# Designing a minibinder against a histidyl-tRNA synthetase

How can one small protein complement a surface that mixes oily side chains, charged groups and exposed backbone? Nonpolar patches tend to favor burial, while charges and hydrogen-bonding groups need partners to replace the water they lose. A site on histidyl-tRNA synthetase from Bacteroidota poses this problem to a 66-residue binder made of three helices and their connecting loops.

Target sequence: MSEYRLLSLEELQEMEKEFVNYLVVNGIAAEDWERMKNEEPTKAERLIELFSDMVFETIMRNVQYLEYREKKEIITFQCLEDKLVLVGMKADGDSDADFTSQEYIKKAMVSPPDGLKVYTSEKKYQKKREIEIFEMTQRGCIISEGNMFKTLCLALE

Starting binder: KKSGLEKLLIRRSLRRKQTEEERKAFRENVIDKPKEKEKSLKGPNGWALVAEALEEEDKYQERLLQ

Backbone model:
Amino acid sequence: MSEYRLLSLEELQEMEKEFVNYLVVNGIAAEDWERMKNEEPTKAERLIELFSDMVFETIMRNVQYLEYREKKEIITFQCLEDKLVLVGMKADGDSDADFTSQEYIKKAMVSPPDGLKVYTSEKKYQKKREIEIFEMTQRGCIISEGNMFKTLCLALE
Amino acid sequence: KKSGLEKLLIRRSLRRKQTEEERKAFRENVIDKPKEKEKSLKGPNGWALVAEALEEEDKYQERLLQ
Repeated sequence: MSEYRLLSLEELQEMEKEFVNYLVVNGIAAEDWERMKNEEPTKAERLIELFSDMVFETIMRNVQYLEYREKKEIITFQCLEDKLVLVGMKADGDSDADFTSQEYIKKAMVSPPDGLKVYTSEKKYQKKREIEIFEMTQRGCIISEGNMFKTLCLALE
Repeated sequence: KKSGLEKLLIRRSLRRKQTEEERKAFRENVIDKPKEKEKSLKGPNGWALVAEALEEEDKYQERLLQ
């Protein structure tokens, strides 16, 4: 059973070079793999499962920032070793703000919004860090470069 | 460095549509925490910096698709 999720066939094809290398490191030649897919499908699936978990773990290990956007709130996260640091920005509930709309953002450059609040918080990981980051991306967070996090931190100084 | 496939996986395959129940649970368990600091974002200069950061993140996400 995978810790993260299985790569789709399309995703595996995109990572064919990496998957072949994984097989070789585990003592499986390319011709053995073709045989295994046909003759030992359960074993083949287990190898795909292990490879998939390695791929997602590697990606999540390198994640430093996440971002979550809603119409009236943007929340950014710095993914530290033992905790998440949150820095968010929220519009008033009565506002017509839409941080998910490029049209709104451009209009707001001409007529800047009032009543925006910036805040910080923290959350310790409750699971393995990489699993928790993965779950956050499944729930709507994107992996970000951290520009918004740093900008909002400056606003709190 | 990330490969082209890793970039695509980060952006495309990790996103999925949430149910309303999942969205509410995510807010309660992750987002709606006691705040340590809170300040009003000051003036048009504050928004300009935020808008620039939003544009830079959008450019980053676009580059991940190449």

All structures and outcomes here are predictions from a model, and none has been checked by experiment. Every mutation is in the binder, and the target's residues are identified as such. Each design is built on and compared with the current lead, initially the starting binder.

## The first two helices and the long loop

Q: What does p.Arg23Glu do in helix 2?

A: Predicted binding is essentially unchanged, and the starting binder remains the lead. Arg23 forms a salt bridge with target Glu70, whereas Glu23 finds no lasting partner. That ion pair appears dispensable.

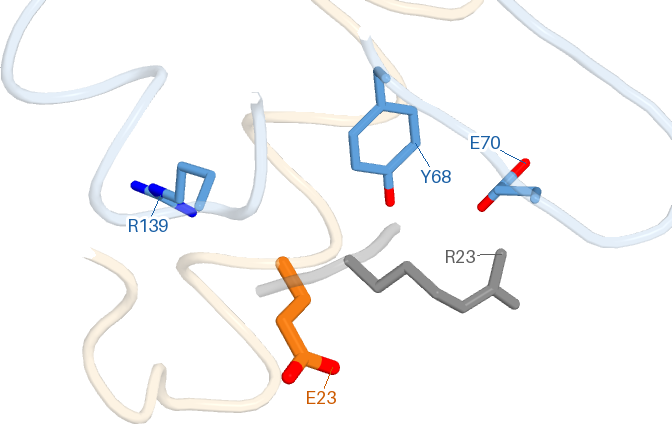
The p.Arg23Glu site with target Tyr68, Glu70 and Arg139; in close-ups the old side chain is gray, the new one orange and target residues blue. Dashes in these pictures mark polar contacts in a single prediction; a bond that most other predictions lack is treated as absent in the text.

Q: How do p.Leu9Ala, p.Phe26Tyr and p.Lys39His fare together?

A: The design is predicted to bind worse and is dropped. Ala9 loses leucine's contact with target Ile59, and Tyr26 loses phenylalanine's contacts with target Tyr68 and Cys141. His39, in the long loop between helices 2 and 3, gains a hydrogen bond to target Thr120 but gives up one to target Glu157. Reduced nonpolar contact is a plausible cause, though no mutation is isolated.

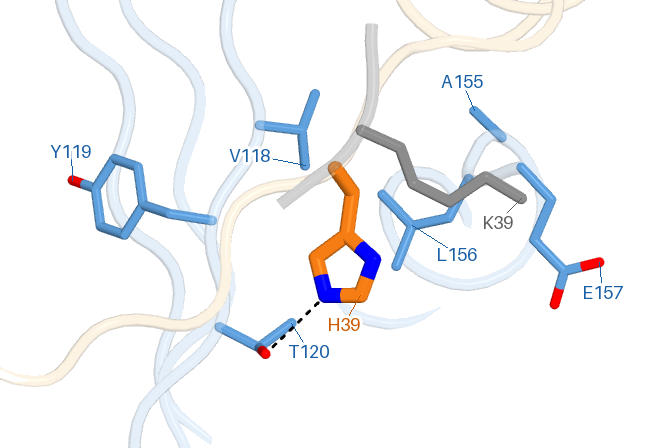
The p.Lys39His site with target Val118, Tyr119, Thr120 and Leu156.

Q: What about p.Leu9Ile in helix 1, with p.Leu14Ile and p.Arg16Asn in the following loop?

A: The combination is predicted to be harmless, without displacing the lead. Ile9 keeps target Ile59 and also reaches Val55 and Phe56. Ile14 grazes target Ile142, and Asn16 hydrogen-bonds to target Gln138. These additions bring no net advantage.

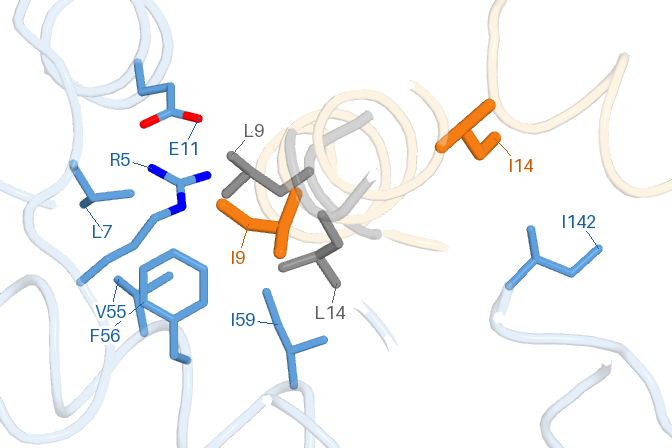
The p.Leu9Ile and p.Leu14Ile sites with target Val55, Phe56, Ile59 and Ile142.

Q: How does the long loop respond to p.Glu38Tyr?

A: Predicted binding is reduced, so Glu38 stays. Both side chains lie against target Lys117 and Tyr119, but neighboring binder Lys37 loses its backbone hydrogen bond with target Thr120. The ring may disturb the loop's pairing with this target strand, and it also removes a negative charge near a lysine.

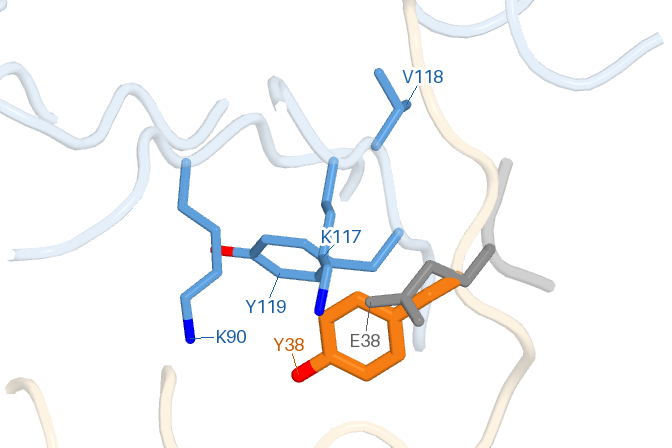
The p.Glu38Tyr site with target Lys117 and Tyr119.

Q: What happens with p.Leu9Lys?

A: This design is predicted to bind more weakly and is set aside. Lys9 retains leucine's contact with target Ile59 and also meets Ile143. Placing a charge among these isoleucines probably costs more in lost hydration than the extra contact repays.

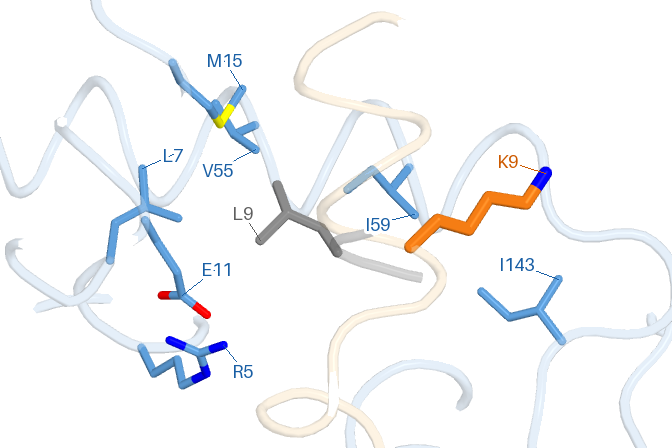
The p.Leu9Lys site with target Val55, Ile59 and Ile143.

## Helix 3 and the region around helix 1

Q: What is the effect of p.Leu54Met in helix 3?

A: Predicted binding stays about level, and Leu54 is retained. Methionine touches target Ile74, Ile105 and Met148, as leucine does, and extends to Arg69. This mostly nonpolar patch seems to accept either shape.

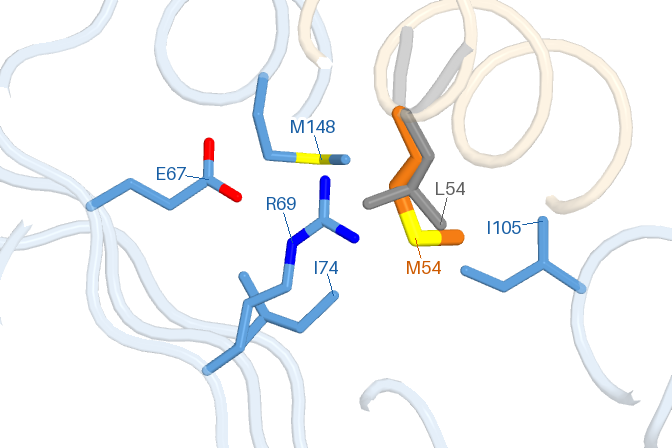
The p.Leu54Met site with target Arg69, Ile74, Ile105 and Met148.

Q: How does p.Arg16Lys compare?

A: It is predicted to be harmless, and the lead stands. Arg16 only brushes target Gln138, while Lys16 hydrogen-bonds to that residue's backbone. As with asparagine earlier, the new bond offers no evident gain, perhaps because water is an equally good partner.

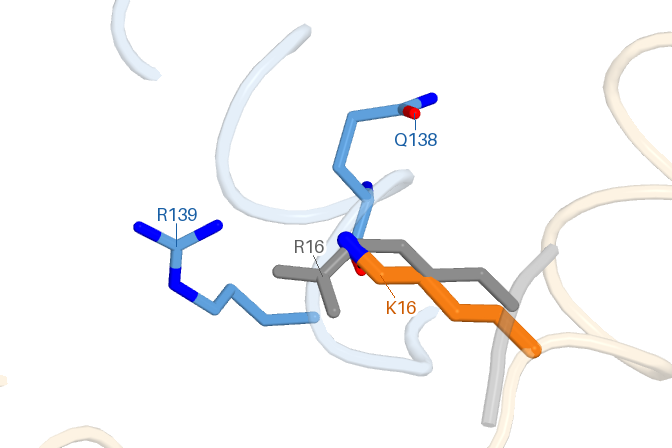
The p.Arg16Lys site with target Gln138 and Arg139.

Q: What follows from p.Arg12Tyr in helix 1?

A: Predicted binding is greatly improved, and this design becomes the current lead. Arg12 has no persistent contact. Tyr12 settles against target Phe56, Thr137 and Ile143, hydrogen-bonds to Arg5, and pairs its backbone with that of Ile143. The pose shifts too, with binder Leu8 taking over target Ile59 from Leu9. An uncharged side chain probably lets the helix occupy a largely hydrophobic pocket that suits arginine poorly.

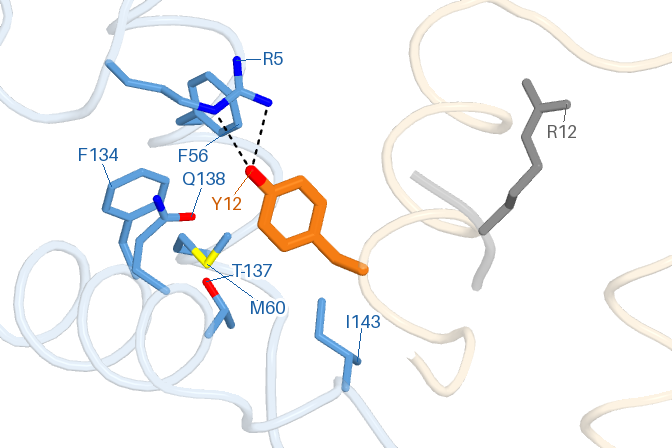
The p.Arg12Tyr site, with the old binder overlaid on the new pose, and target Arg5, Phe56, Thr137 and Ile143.

## Helix 2 and the stretches on either side

Q: What does p.Ile31Leu do at the end of helix 2?

A: Predicted binding is effectively unchanged, so Ile31 stays for now. Leucine keeps the contact with target Ile75 but loses the one with Tyr68. Either isomer appears to supply enough nonpolar surface.

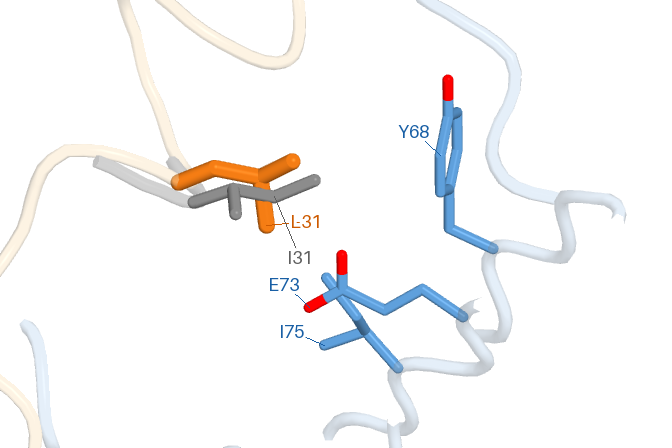
The p.Ile31Leu site with target Tyr68 and Ile75.

Q: And p.Leu14Phe and p.Arg15Ile, combined with p.Glu55Asp in helix 3?

A: The design is predicted to bind far worse and is discarded. Phe14 rests more fully on target Ile142, but Ile15 has no stable partner where arginine lies near target Arg69, and Asp55 loses glutamate's contact with target Met109. Binder Tyr12 also loses both its packing and its backbone bond with target Ile143. That disruption may explain the drop, although it cannot be assigned to one mutation.

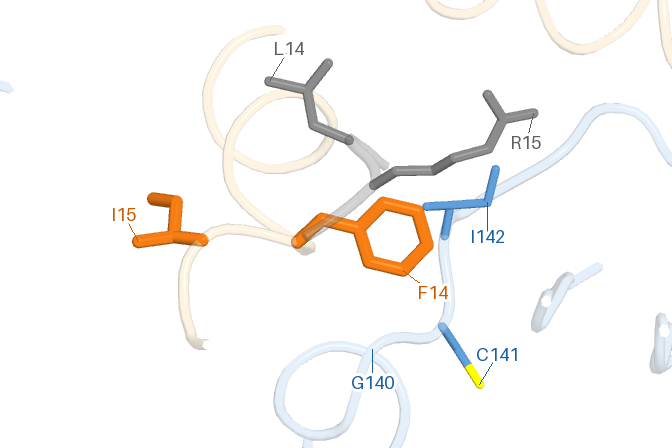
The p.Arg15Ile and p.Leu14Phe sites, with the old binder overlaid on the new pose, and target Gly140, Cys141 and Ile142.

Q: What comes of p.Pro34Ala in the long loop?

A: It is predicted to be harmful, and Pro34 is kept. Alanine preserves the backbone hydrogen bond to target Ser121 and adds a contact with Leu86, so the contacts do not explain the loss. Proline's rigidity may help hold the loop in shape.

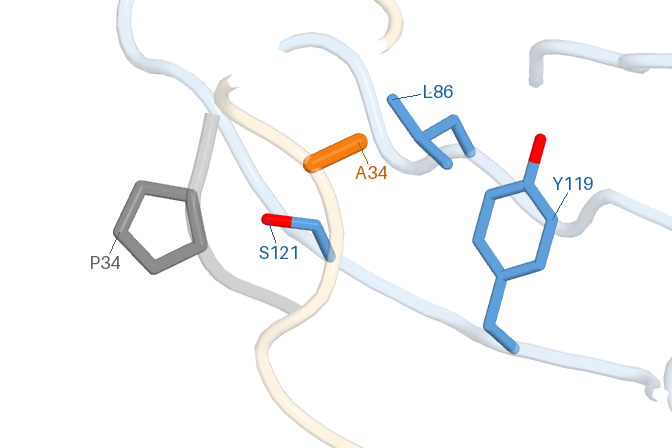
The p.Pro34Ala site, with the old binder overlaid on the new pose, and target Leu86, Tyr119 and Ser121.

Q: How does p.Arg27Tyr fare in helix 2?

A: The design is predicted to bind more tightly and takes over as the current lead. Arg27 forms salt bridges with target Glu70 and Glu73. Tyr27 hydrogen-bonds to the same glutamates while laying its ring against target Tyr68 and Glu70. It probably helps by burying more surface while still satisfying the polar groups.

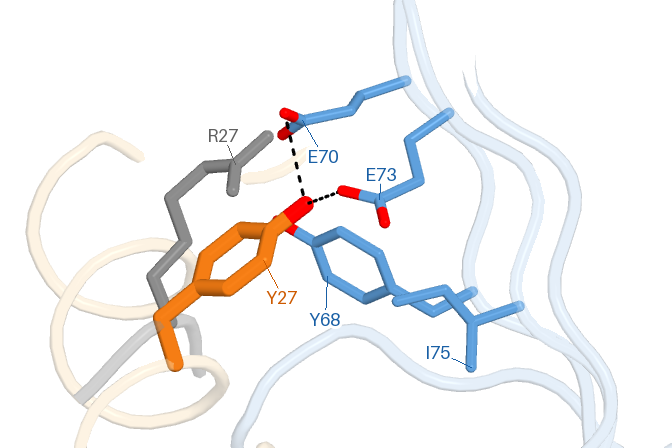
The p.Arg27Tyr site with target Tyr68, Glu70 and Glu73.

Q: What do p.Leu14Ile, p.Glu22Asp and p.Ala25Val do as a group?

A: Together they reduce predicted binding and are not carried forward. Ile14, like leucine, only skims target Ile142. Asp22 turns a simple contact with target Arg139 into a salt bridge, and Val25 touches that arginine as alanine does. Binder Phe26, however, loses target Ile75. Aspartate and valine both favor helices less than the residues they replace, which could unsettle helix 2.

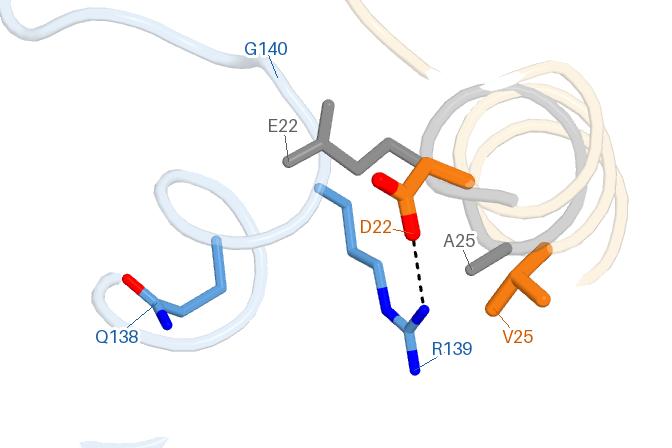
The p.Glu22Asp and p.Ala25Val sites with target Gln138, Arg139 and Gly140.

Q: What is the result of p.Arg11Gln, p.Ser13Arg and p.Glu22Trp?

A: Predicted binding is sharply reduced, leaving the lead in place. Gln11 forfeits arginine's salt bridge with target Glu11, although Arg13 gains one with target Glu145. Trp22 makes only glancing contact around target Arg139, and binder Tyr27 loses its packing against target Tyr68 and Glu70. The bulky tryptophan may displace helix 2, but the individual effects cannot be separated.

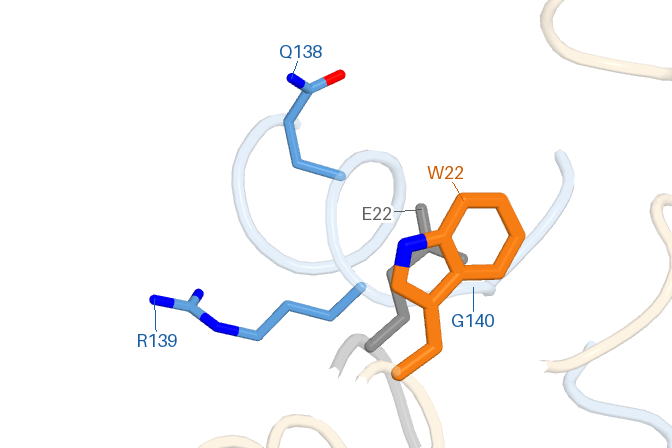
The p.Glu22Trp site with target Gln138, Arg139 and Gly140.

## Helix 1 and the long loop

Q: What happens with p.Tyr12Met?

A: The design is predicted to bind about as well, and Tyr12 stays. Methionine keeps target Phe56, Thr137 and Ile143, including the backbone bond, and trades Phe134 for Met60. It loses the hydrogen bond to target Arg5 at no apparent cost. This suggests that the pocket rewards hydrophobic bulk, with neither ring nor hydroxyl required.

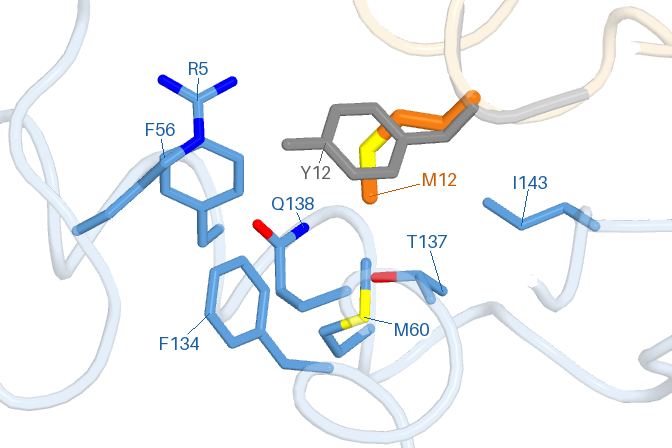
The p.Tyr12Met site with target Phe56, Met60, Thr137 and Ile143.

Q: How do p.Arg11Lys, p.Ile31Leu and p.Glu36Phe perform together?

A: This design is predicted to bind better, and all three mutations enter the current lead. Lys11 preserves the salt bridge with target Glu11, and Leu31 adds target Phe77 to Ile75. Phe36 lies against target Tyr119 and Ser121, replacing glutamate's contact and backbone bond with Thr120. Added nonpolar contact may be responsible. Leu31 alone makes no difference in an earlier lead, but here the credit remains with the group.

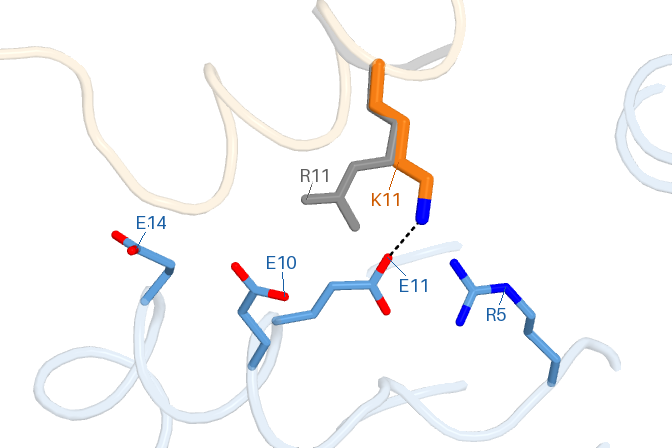
The p.Arg11Lys site with target Arg5, Glu11 and Glu14.

Q: What about p.Leu9Phe, p.Tyr27Arg and p.Asn29Lys?

A: The set is predicted to be harmful and is not adopted. Phe9 touches target Ile143, just as leucine does. Arg27 restores the salt bridges with target Glu70 and Glu73 but gives up tyrosine's packing. Lys29, replacing a neutral side chain, brings positive charge close to target Arg139. The result agrees with the earlier preference for Tyr27, though repulsion may also contribute.

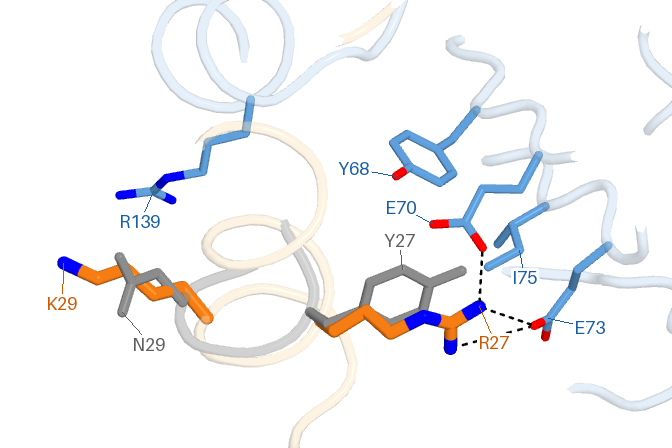
The p.Tyr27Arg and p.Asn29Lys sites with target Tyr68, Glu70, Glu73 and Arg139.

Q: What is the effect of p.Leu5Glu, p.Arg15His and p.Pro34Asp?

A: The design is predicted to bind much more weakly and is rejected. Leu5 sits against target Met15 and Ile59, which Glu5 scarcely reaches. His15 keeps target Arg69 and adds Ile142, while Asp34 swaps proline's packing against target Ser121 for a backbone hydrogen bond. A charge on a nonpolar patch and the loss of proline are both plausible causes.

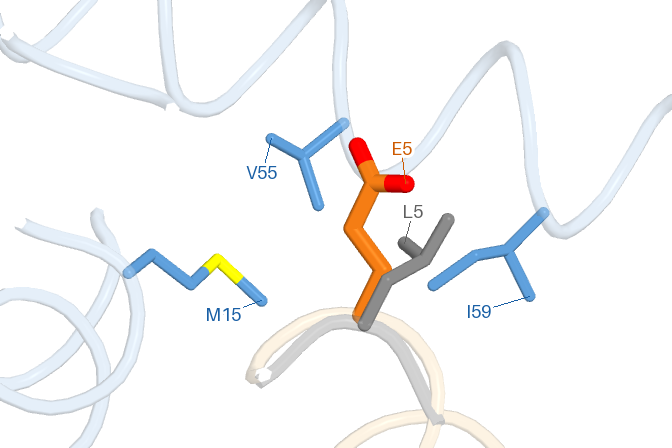
The p.Leu5Glu site with target Met15, Val55 and Ile59.

Q: What does p.Leu41Asn do in the long loop?

A: Predicted binding is greatly reduced, so Leu41 stays. Leucine nestles against target Val118 and Ala155, whereas asparagine makes only a backbone hydrogen bond with Leu116. Binder Lys39 also loses target Tyr119 and Thr120, and Ser40 loses its backbone bond with target Glu157. Leu41 appears to be a hydrophobic anchor that positions its neighbors.

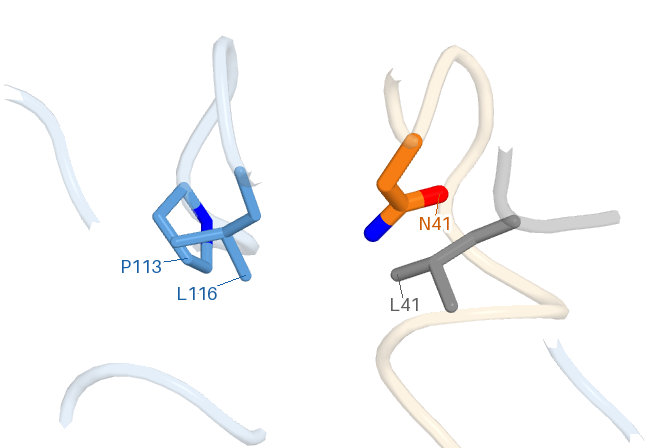
The p.Leu41Asn site, with the old binder overlaid on the new pose, and target Pro113 and Leu116.

## What this target wants from a binder

The best design carries p.Arg11Lys, p.Arg12Tyr, p.Arg27Tyr, p.Ile31Leu and p.Glu36Phe. It is predicted to bind far better than the starting binder, and its interface is modelled with confidence.

Its sequence: KKSGLEKLLIKYSLRRKQTEEERKAFYENVLDKPKFKEKSLKGPNGWALVAEALEEEDKYQERLLQ

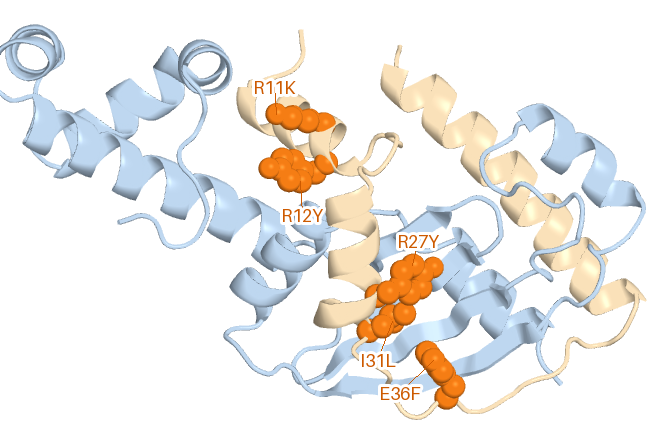
The final complex, with the target pale blue, the binder pale orange and side chains that differ from the start as orange spheres.

The predictions favor a large uncharged side chain, tyrosine or methionine, at binder position 12, beside target Phe56 and Ile143. At position 27 they favor tyrosine, which combines ring packing with hydrogen bonds to target Glu70 and Glu73. In the long loop they favor Pro34, Glu38 over tyrosine, and hydrophobic Leu41, alongside backbone pairing with target Val118 and Thr120. Lys11, Leu31 and Phe36 are supported as a set.

Binder Leu5, Leu8, Phe26, Trp47, Val50 and Leu54 supply much of the remaining modelled nonpolar contact. Of these, only position 54 is tested alone, and it also accepts methionine.

The predictions argue against lysine at position 9, arginine at 12 and a small polar residue at 41, and less directly against charge at 5 or tryptophan at 22. An extra hydrogen bond or salt bridge offers no dependable gain. The favored binder covers the target's nonpolar patches while keeping its loop aligned with the target's strand.